# Designing a minibinder against a BrnT family toxin

The target was a BrnT family toxin from Coriobacteriales.

Target sequence: MKEDYEFEWDSEKAKTNSHKHGISFPEAETIWDDPQALEVHLVSDPEDRWAIIGRTAKDCYLTAIFTWRDSRIRIISARKSTKKEIDSYEKYQ

Starting binder sequence: QKELRRLSGKYSPGLFSFLFSIISSIRKRKEEKGEEVNEEEVEEEGVKELVDYLKKRNIYVTAEDLEKYRKRQIGPYEEYRDEVMEKLIKLLEQ

Folding the sequences together gives this model.
């Protein structure tokens, strides 16, 4: 049986993100297909937020900010990874 | 001994942050009710909930896979996770 993560997002944030960063949230979903992806816990304020750094289906390094809502992944933002983030990704292999 | 299916690459990222979110949710519910929070109990509840989720979907994770995922996250559970990981591995092997 195939495991598929379920994703959600705010539609207006997705539009703003695409305009600002050139990255669609559907594209960012493929980060979770990278078995080498690196998760980084960011905050525990009113809710836990994480960054995930990984290679997408287009072979680009992306960083997504997300949180869990029940068993769904809520994407908050997505952008190309910085050099420091890529270095971290490579170091934690 | 049980026959186990290996996780596809799609389960690799997100497993640990999911466990963390489950544990956090249980803690918050108890705090909202004014209940005393015992972290060991909350962690055990969270691990059981994750295992139930995985079993219902026929997802099996080996101890070797869990160690890989543990090393691919940076966060507050790095230093104290051995007990949580041992509980998770034990329940998954049942």
């Amino acid at each position: 049986m195939k495991e598929d993560y379920e994703f959600e997002w705010d539609s207006e944030k997705a539009k703003t993100n695409s305009h600002k960063h050139g990255i669609s949230f559907p594209e960012a979903e493929t980060i979770w297909d990278d078995p080498q992806a690196l998760e980084v816990h960011l905050v525990s304020d009113p809710e836990d937020r994480w960054a995930i750094i990984g290679r997408t289906a287009k072979d680009c390094y992306l960083t997504a900010i997300f949180t869990w809502r029940d068993s769904r992944i809520r994407i908050i933002s997505a952008r190309k990874s910085t050099k420091k983030e890529i270095d971290s990704y490579e170091k934690y292999q | 001994q049980k026959e186990l299916r290996r996780l596809s690459g799609k389960y690799s990222p997100g497993l640990f942050s999911f466990l963390f979110s489950i544990i956090s949710s249980i803690r918050k519910r108890k705090e909202e009710k004014g209940e005393e929070v015992n972290e060991e109990e909350v962690e055990e509840e969270g691990v059981k909930e994750l295992v139930d989720y995985l079993k219902k979907r026929n997802i099996y994770v080996t101890a070797e896979d869990l160690e890989k995922y543990r090393k691919r996250q940076i966060g507050p559970y790095e230093e104290y996770r051995d007990e949580v990981m041992e509980k998770l591995i034990k329940l998954l092997e049942q």

All structures and changes in binding described here were predicted by a computational model, and none was observed in an experiment.

## The first helix and its neighbours

The first candidate made two replacements in the binder's first helix, P13→I and F18→H, and the pair was predicted to be harmless, with no clear gain either. P13 had rested against target W32 and A37 and made a backbone hydrogen bond to target Y5. Isoleucine kept the packing and added target P35, but the hydrogen bond disappeared, as did a salt bridge from binder K10 to target D4. H18 touched target W68 and S71, as phenylalanine had. The starting sequence remained the working design, the best so far and the basis for the next candidate.

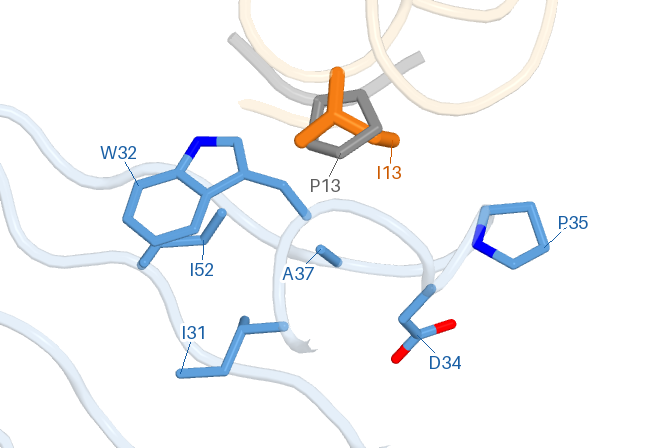
P13→I is shown near target W32, P35 and A37, with the old side chain in gray, the new one in orange and target residues in blue. The close-ups each come from a single predicted structure, whose polar contacts are dashed; a bond that most other predictions lack is treated as absent in the text.

K10→D, in the same helix, was predicted to make little difference. Reversing the charge removed the salt bridge to target D4, and the backbone hydrogen bond to target Y5 went too, leaving aspartate without a stable partner. Those interactions therefore seemed to contribute little. The working design kept its lysine.

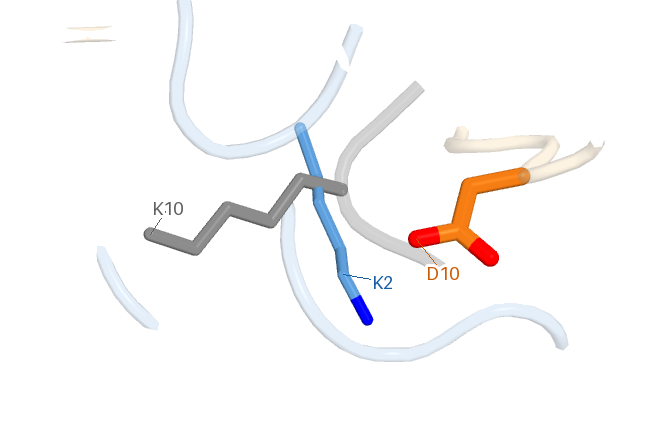
K10→D is shown with target K2, with the old binder laid onto the new pose.

Combining F18→P in the first helix with R57→K in the second was predicted to be very harmful. F18 had lain against target W68 and S71, whereas R57 had only grazed target M1. Afterwards the binder could not be placed reliably on the target. Proline lacks the backbone NH needed for helical hydrogen bonding, so a distorted first helix was a plausible cause, although the replacements were not tested separately.

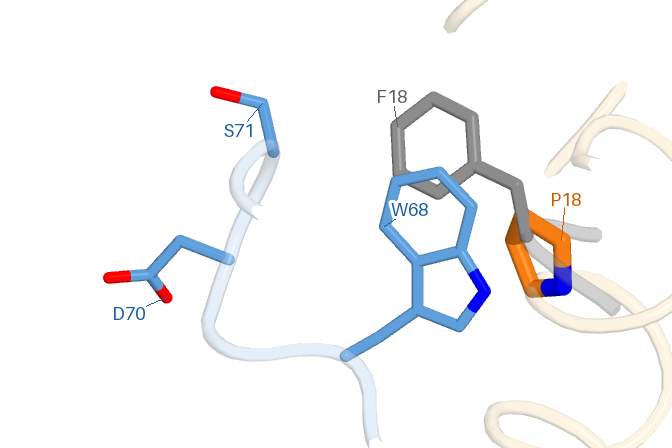
F18→P is shown beside target W68, D70 and S71.

The next candidate carried P13→I and L15→I, both in the first helix, and was predicted to be helpful. Position 13 stayed against target W32, exchanged target A37 for P35 and gave up its hydrogen bond to target Y5. Position 15 lost a marginal contact with that tyrosine, and binder K10 lost its salt bridge. Isoleucine may have suited the helix or the nonpolar patch better than proline, but the contacts did not clearly explain the gain, and neither replacement could take sole credit. Both entered the working design.

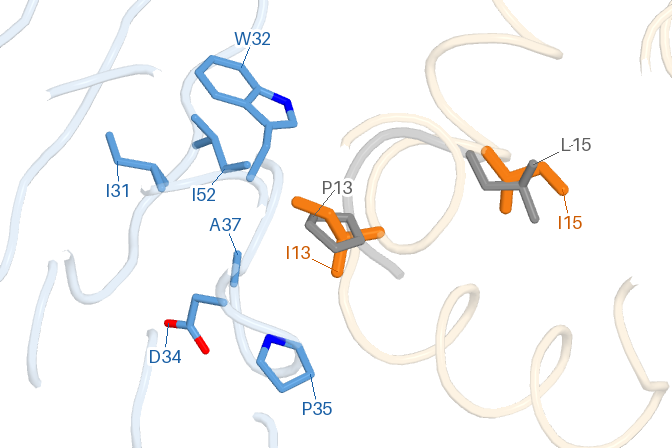
P13→I and L15→I are shown with target residues including W32, P35 and A37.

F20→M in the first helix and R57→N in the second were together predicted to be harmful. The F20 ring had spanned target H41, D48 and W50, of which methionine reached only W50. Asparagine also gave up a salt bridge that R57 made to target D4 in the working design. Either loss could have mattered, and new contacts from binder K10 to target Y5 and F7 did not compensate.

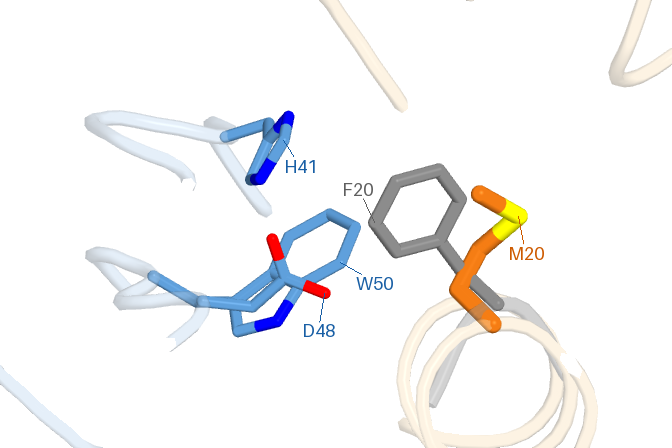
F20→M is shown near target H41, D48 and W50.

## The target's S71 loop and L38–H41 strand

Y53→F, a single replacement in the binder's second helix, was predicted to be helpful. Both rings sat against target S71, so the residue's own contacts did not explain the improvement. Phenylalanine is tyrosine without its hydroxyl, and one possibility was that this polar group had been shielded from water without gaining a good partner. F53 was carried forward in the working design, alongside I13 and I15.

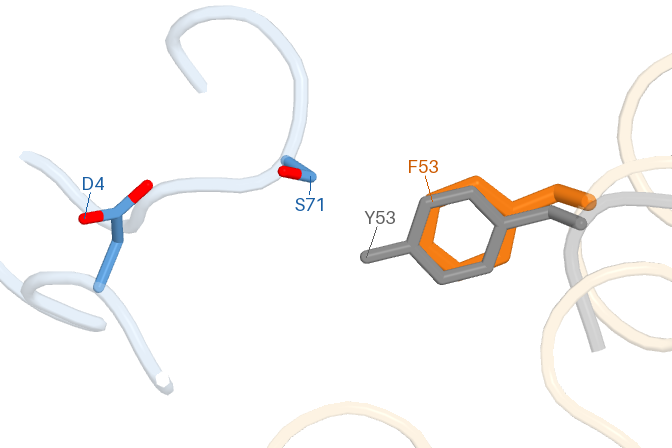
Y53→F is shown with target D4 and S71.

Pairing F18→H with I74→V, in a binder loop, was predicted to be very harmful. Histidine retained target W68 but lost S71, and binder Y11 shifted from those two residues to target Y5. Valine preserved the loop's backbone hydrogen bonds with target E39 and H41 and still touched target V40 and Y92, but no longer reached L38. Weakening two separate patches at once may have accounted for the size of the penalty.

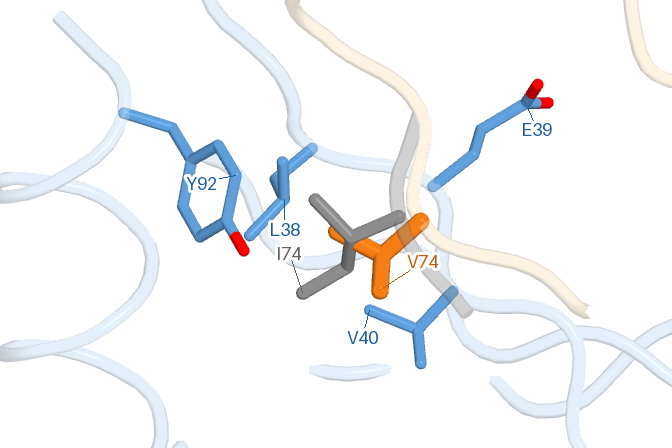
I74→V is shown among target L38, E39, V40 and Y92.

In the second helix, K48→R was predicted to be harmful. Neither side chain made a lasting contact with the target, and both were positively charged, so the contacts offered no explanation.

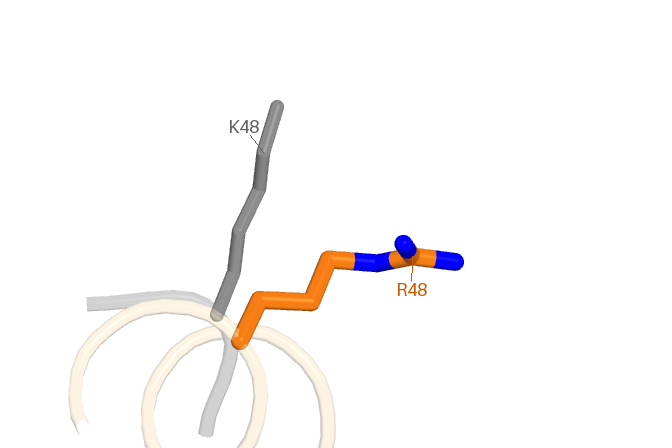
K48→R is shown with no target residue close enough to be drawn.

A candidate with F18→H and the second-helix replacement K55→R was predicted to be harmful. Position 55 had no stable target partner before or after. H18 kept target W68 and S71 and added a hydrogen bond to target Y5, while binder Y11 lost its bond to the backbone of target S71 and binder K10 left target E6. A new hydrogen bond thus did not guarantee a better interface overall.

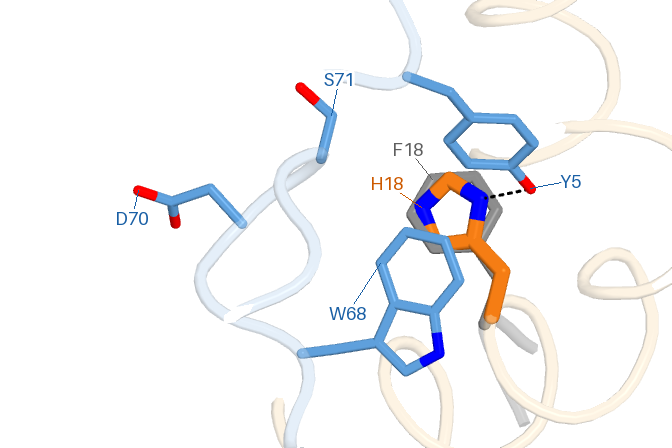
F18→H is shown with target Y5, W68, D70 and S71.

On its own, I74→V was predicted to be harmful. This time valine kept all of isoleucine's partners, including the backbone bonds and the hydrophobic patch of target L38, V40 and Y92, so no lost contact explained the result. Being one carbon smaller, valine probably filled the patch less completely.

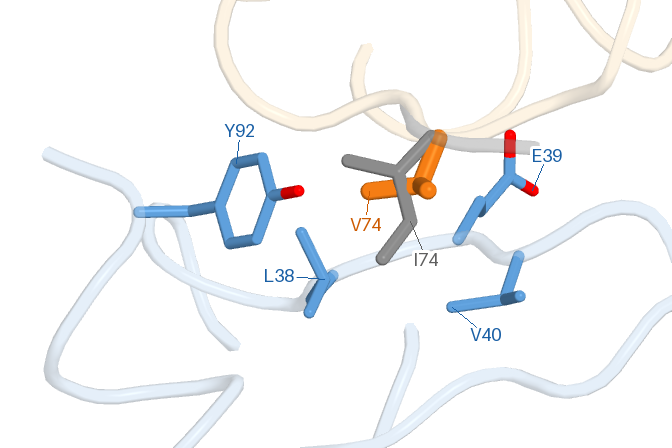
I74→V is shown against target L38, E39, V40 and Y92.

The replacement F18→Y was predicted to be harmful. Tyrosine still met target W68 and S71, but nearby binder F20 lost touch with target H41. The added hydroxyl made no hydrogen bond to the target, and accommodating it may have nudged the helix out of position.

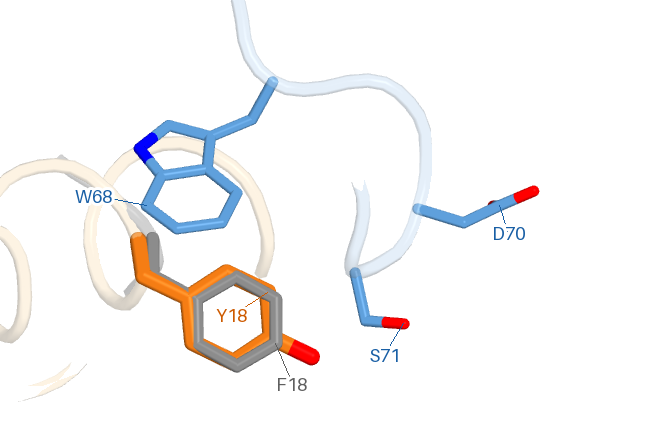
F18→Y is shown beside target W68, D70 and S71.

Next came F53→L with Y77→F in the binder's loop, a combination predicted to be harmful. Leucine only brushed target S71, where phenylalanine had rested, and F77 failed to keep tyrosine's contact with target H41. Either the ring at 53 or the hydroxyl at 77, or both, may have been useful.

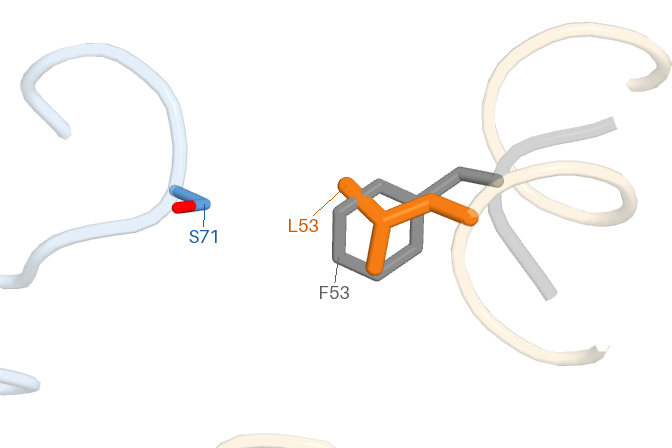
F53→L is shown next to target S71.

## The target's tryptophans and the adjoining strand

I13→W in the first helix, together with R72→N in the third, was predicted to be very harmful. In the working design I13 touched only target P35, whereas tryptophan bonded to the backbone of target W32 and lay among target W32, E39, I52, F66, W68 and I73. Binder K10 and Y11 lost their places on target W32 and W68, respectively, perhaps crowded out.

R72 had hydrogen-bonded to the backbone of target Q36, A37, Y89 and Y92 while lying along Q36, L38 and Y92. The shorter asparagine bonded to target P35 and A37 and kept the backbone pairing with E39, but no longer reached the target helix bearing Y89 and Y92. Either replacement could have driven the decline, despite tryptophan's many new contacts.

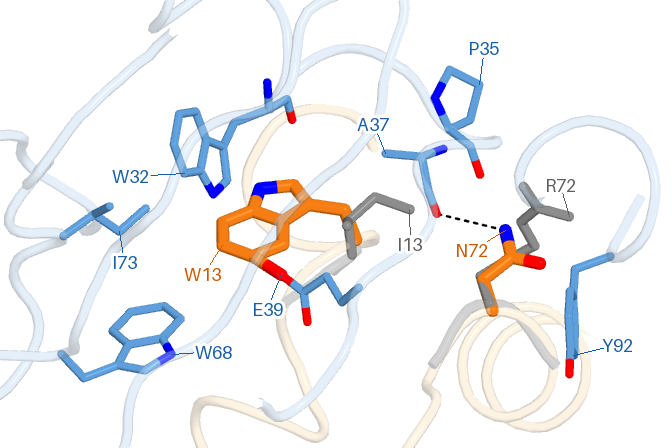
R72→N and I13→W are shown with target residues including W32, P35, A37, W68 and Y92.

K10→V with F20→Y was predicted to be harmless, though no improvement. In the working design K10 leaned on target E6, W32 and I73, and valine kept these and added target F7, suggesting that lysine's hydrocarbon portion mattered more than its charge. Y20 retained target H41 and W50 and also touched D48, consistent with either aromatic ring fitting there. Neither replacement was carried forward.

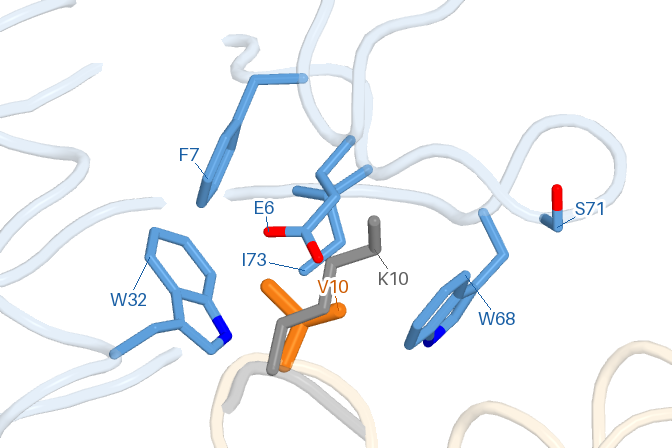
K10→V is shown among target residues including E6, F7, W32 and I73.

In the binder's loop, I74→F was predicted to be harmful. Phenylalanine maintained the backbone bonds and the contacts with target L38 and Y92, but lost V40. Taken with the valine result, this suggested that the patch favored isoleucine's particular size and shape, and that hydrophobicity alone was insufficient.

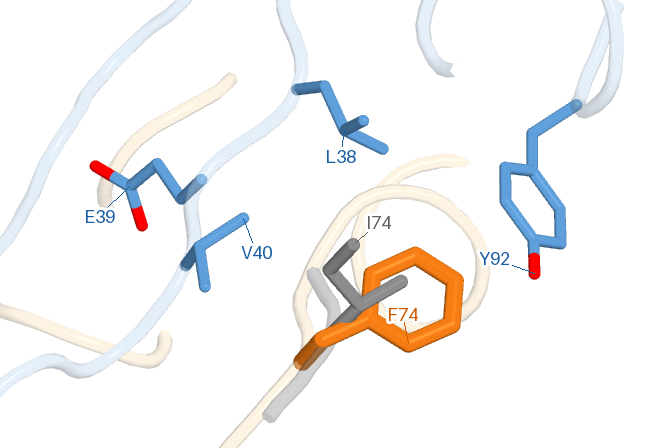
I74→F is shown among target L38, E39, V40 and Y92.

Tested alone, F18→H was predicted to be harmful. Histidine stayed on target W68 but left S71, and binder Y11 lost its hydrogen bond to that serine's backbone. Binder K10 moved from target E6 to E29 and D33. Histidine and tyrosine are both more polar than phenylalanine, so this site appeared to prefer a nonpolar ring. In the first candidate, P13→I or the different surrounding sequence may have masked the cost.

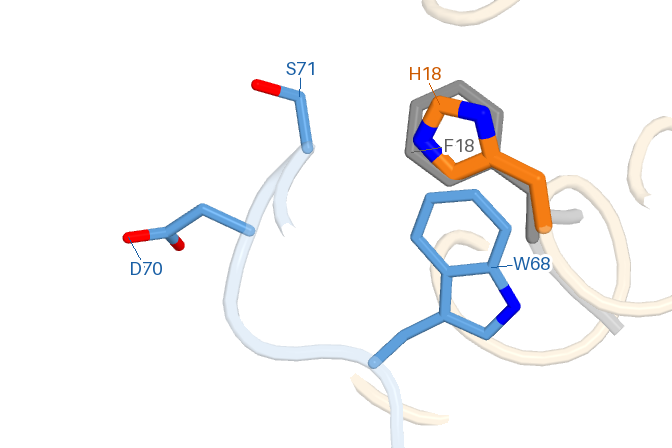
F18→H is shown near target W68, D70 and S71.

K10→R and F20→M were jointly predicted to be harmful. Arginine kept target W32, traded target E6 and I73 for Y5 and F7, and formed a salt bridge with target E29. Methionine again held target W50 while losing H41. That repeated loss pointed toward a need for a ring at position 20, although methionine was never tested alone.

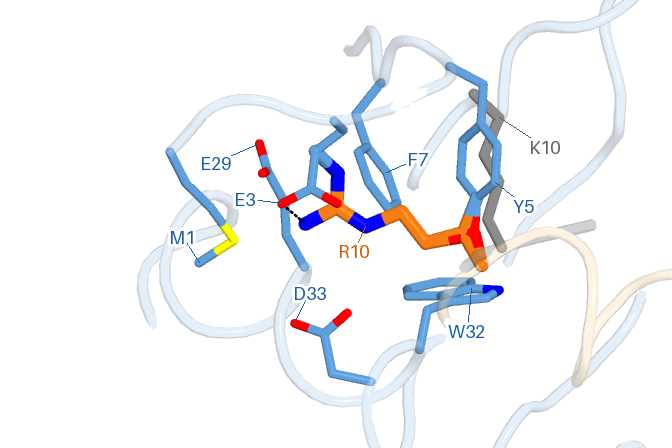
K10→R is shown with target residues including Y5, F7, E29 and W32.

S17→L in the first helix, combined with F53→H in the second, was predicted to be very harmful. S17 had nestled against target W50 and hydrogen-bonded to target E39 and W68, while F53 had rested on target S71. No reliable binding arrangement emerged for this candidate. Leucine's bulkier side chain could not make serine's hydrogen bonds, a plausible cause, but the more polar ring at 53 may also have contributed.

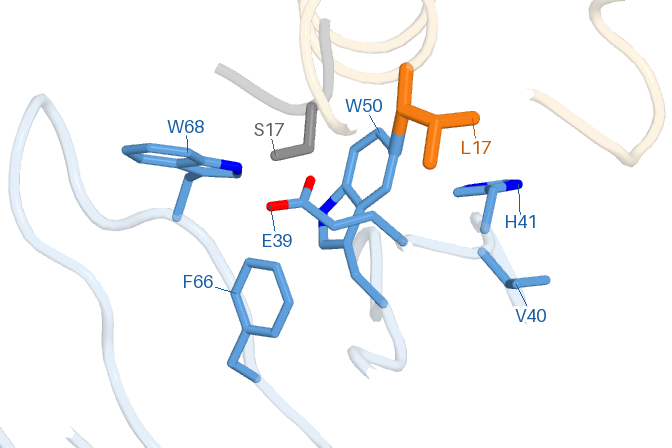
S17→L is shown among target residues including E39, W50, F66 and W68.

The candidate bearing Y11→M in the first helix and R72→W in the third was predicted to be very harmful. Y11 had touched target W68 and bonded to the backbone of S71, whereas methionine turned to target D4 and Y5. Tryptophan kept the backbone pairing with target E39 but exchanged arginine's wider network for target P35. Binder I74 also lost its backbone bond to target H41. Both candidates lacking R72 had fared badly, which suggested a role for its long, hydrogen-donating side chain, but each included another replacement.

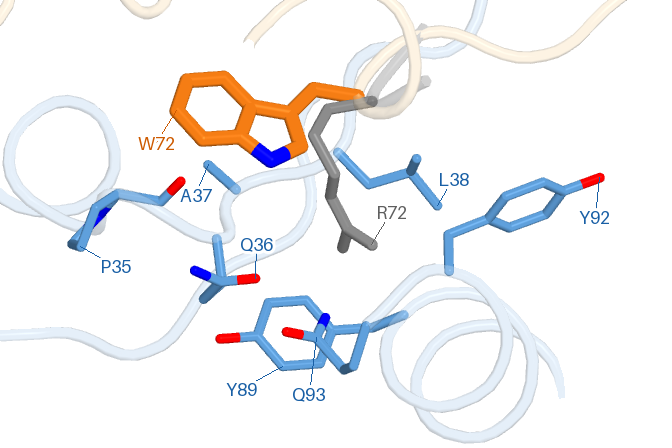
R72→W is shown with target residues including P35, Q36, A37, Y89 and Y92.

## The whole interface

The best design overall carried P13→I, L15→I and Y53→F. It was predicted to bind far better than the starting design, and its interface was modelled with confidence.

Final binder sequence: QKELRRLSGKYSIGIFSFLFSIISSIRKRKEEKGEEVNEEEVEEEGVKELVDFLKKRNIYVTAEDLEKYRKRQIGPYEEYRDEVMEKLIKLLEQ

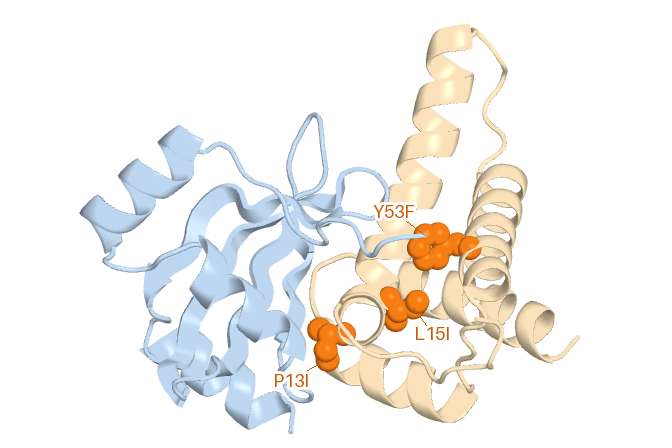
The whole final complex is shown with the target in pale blue, the binder in pale orange and the side chains that differ from the start as orange spheres.

Along the binder's first helix, the predictions favored phenylalanine at 18, against target W68 and S71, over histidine or tyrosine. Paired replacements gave more tentative support to a small hydrogen-bonding serine at 17, an aromatic ring at 20 spanning target H41 and W50, tyrosine at 11, and isoleucines at 13 and 15. Position 10 did not appear to need a positive charge. In the second helix, phenylalanine was favored over tyrosine at 53, beside target S71.

Along the target's L38–H41 strand, the predictions favored backbone pairing from binder positions 72 and 74, with isoleucine at 74 fitting against target L38, V40 and Y92. Less certainly, they favored arginine at 72, reaching the target's backbone carbonyls. They argued against shrinking or enlarging I74, adding polarity at 18 and, for unclear reasons, arginine at 48. Proline at 18, leucine at 17, methionine at 20 and tryptophan at 13 also looked best avoided, though each was tested only alongside another replacement.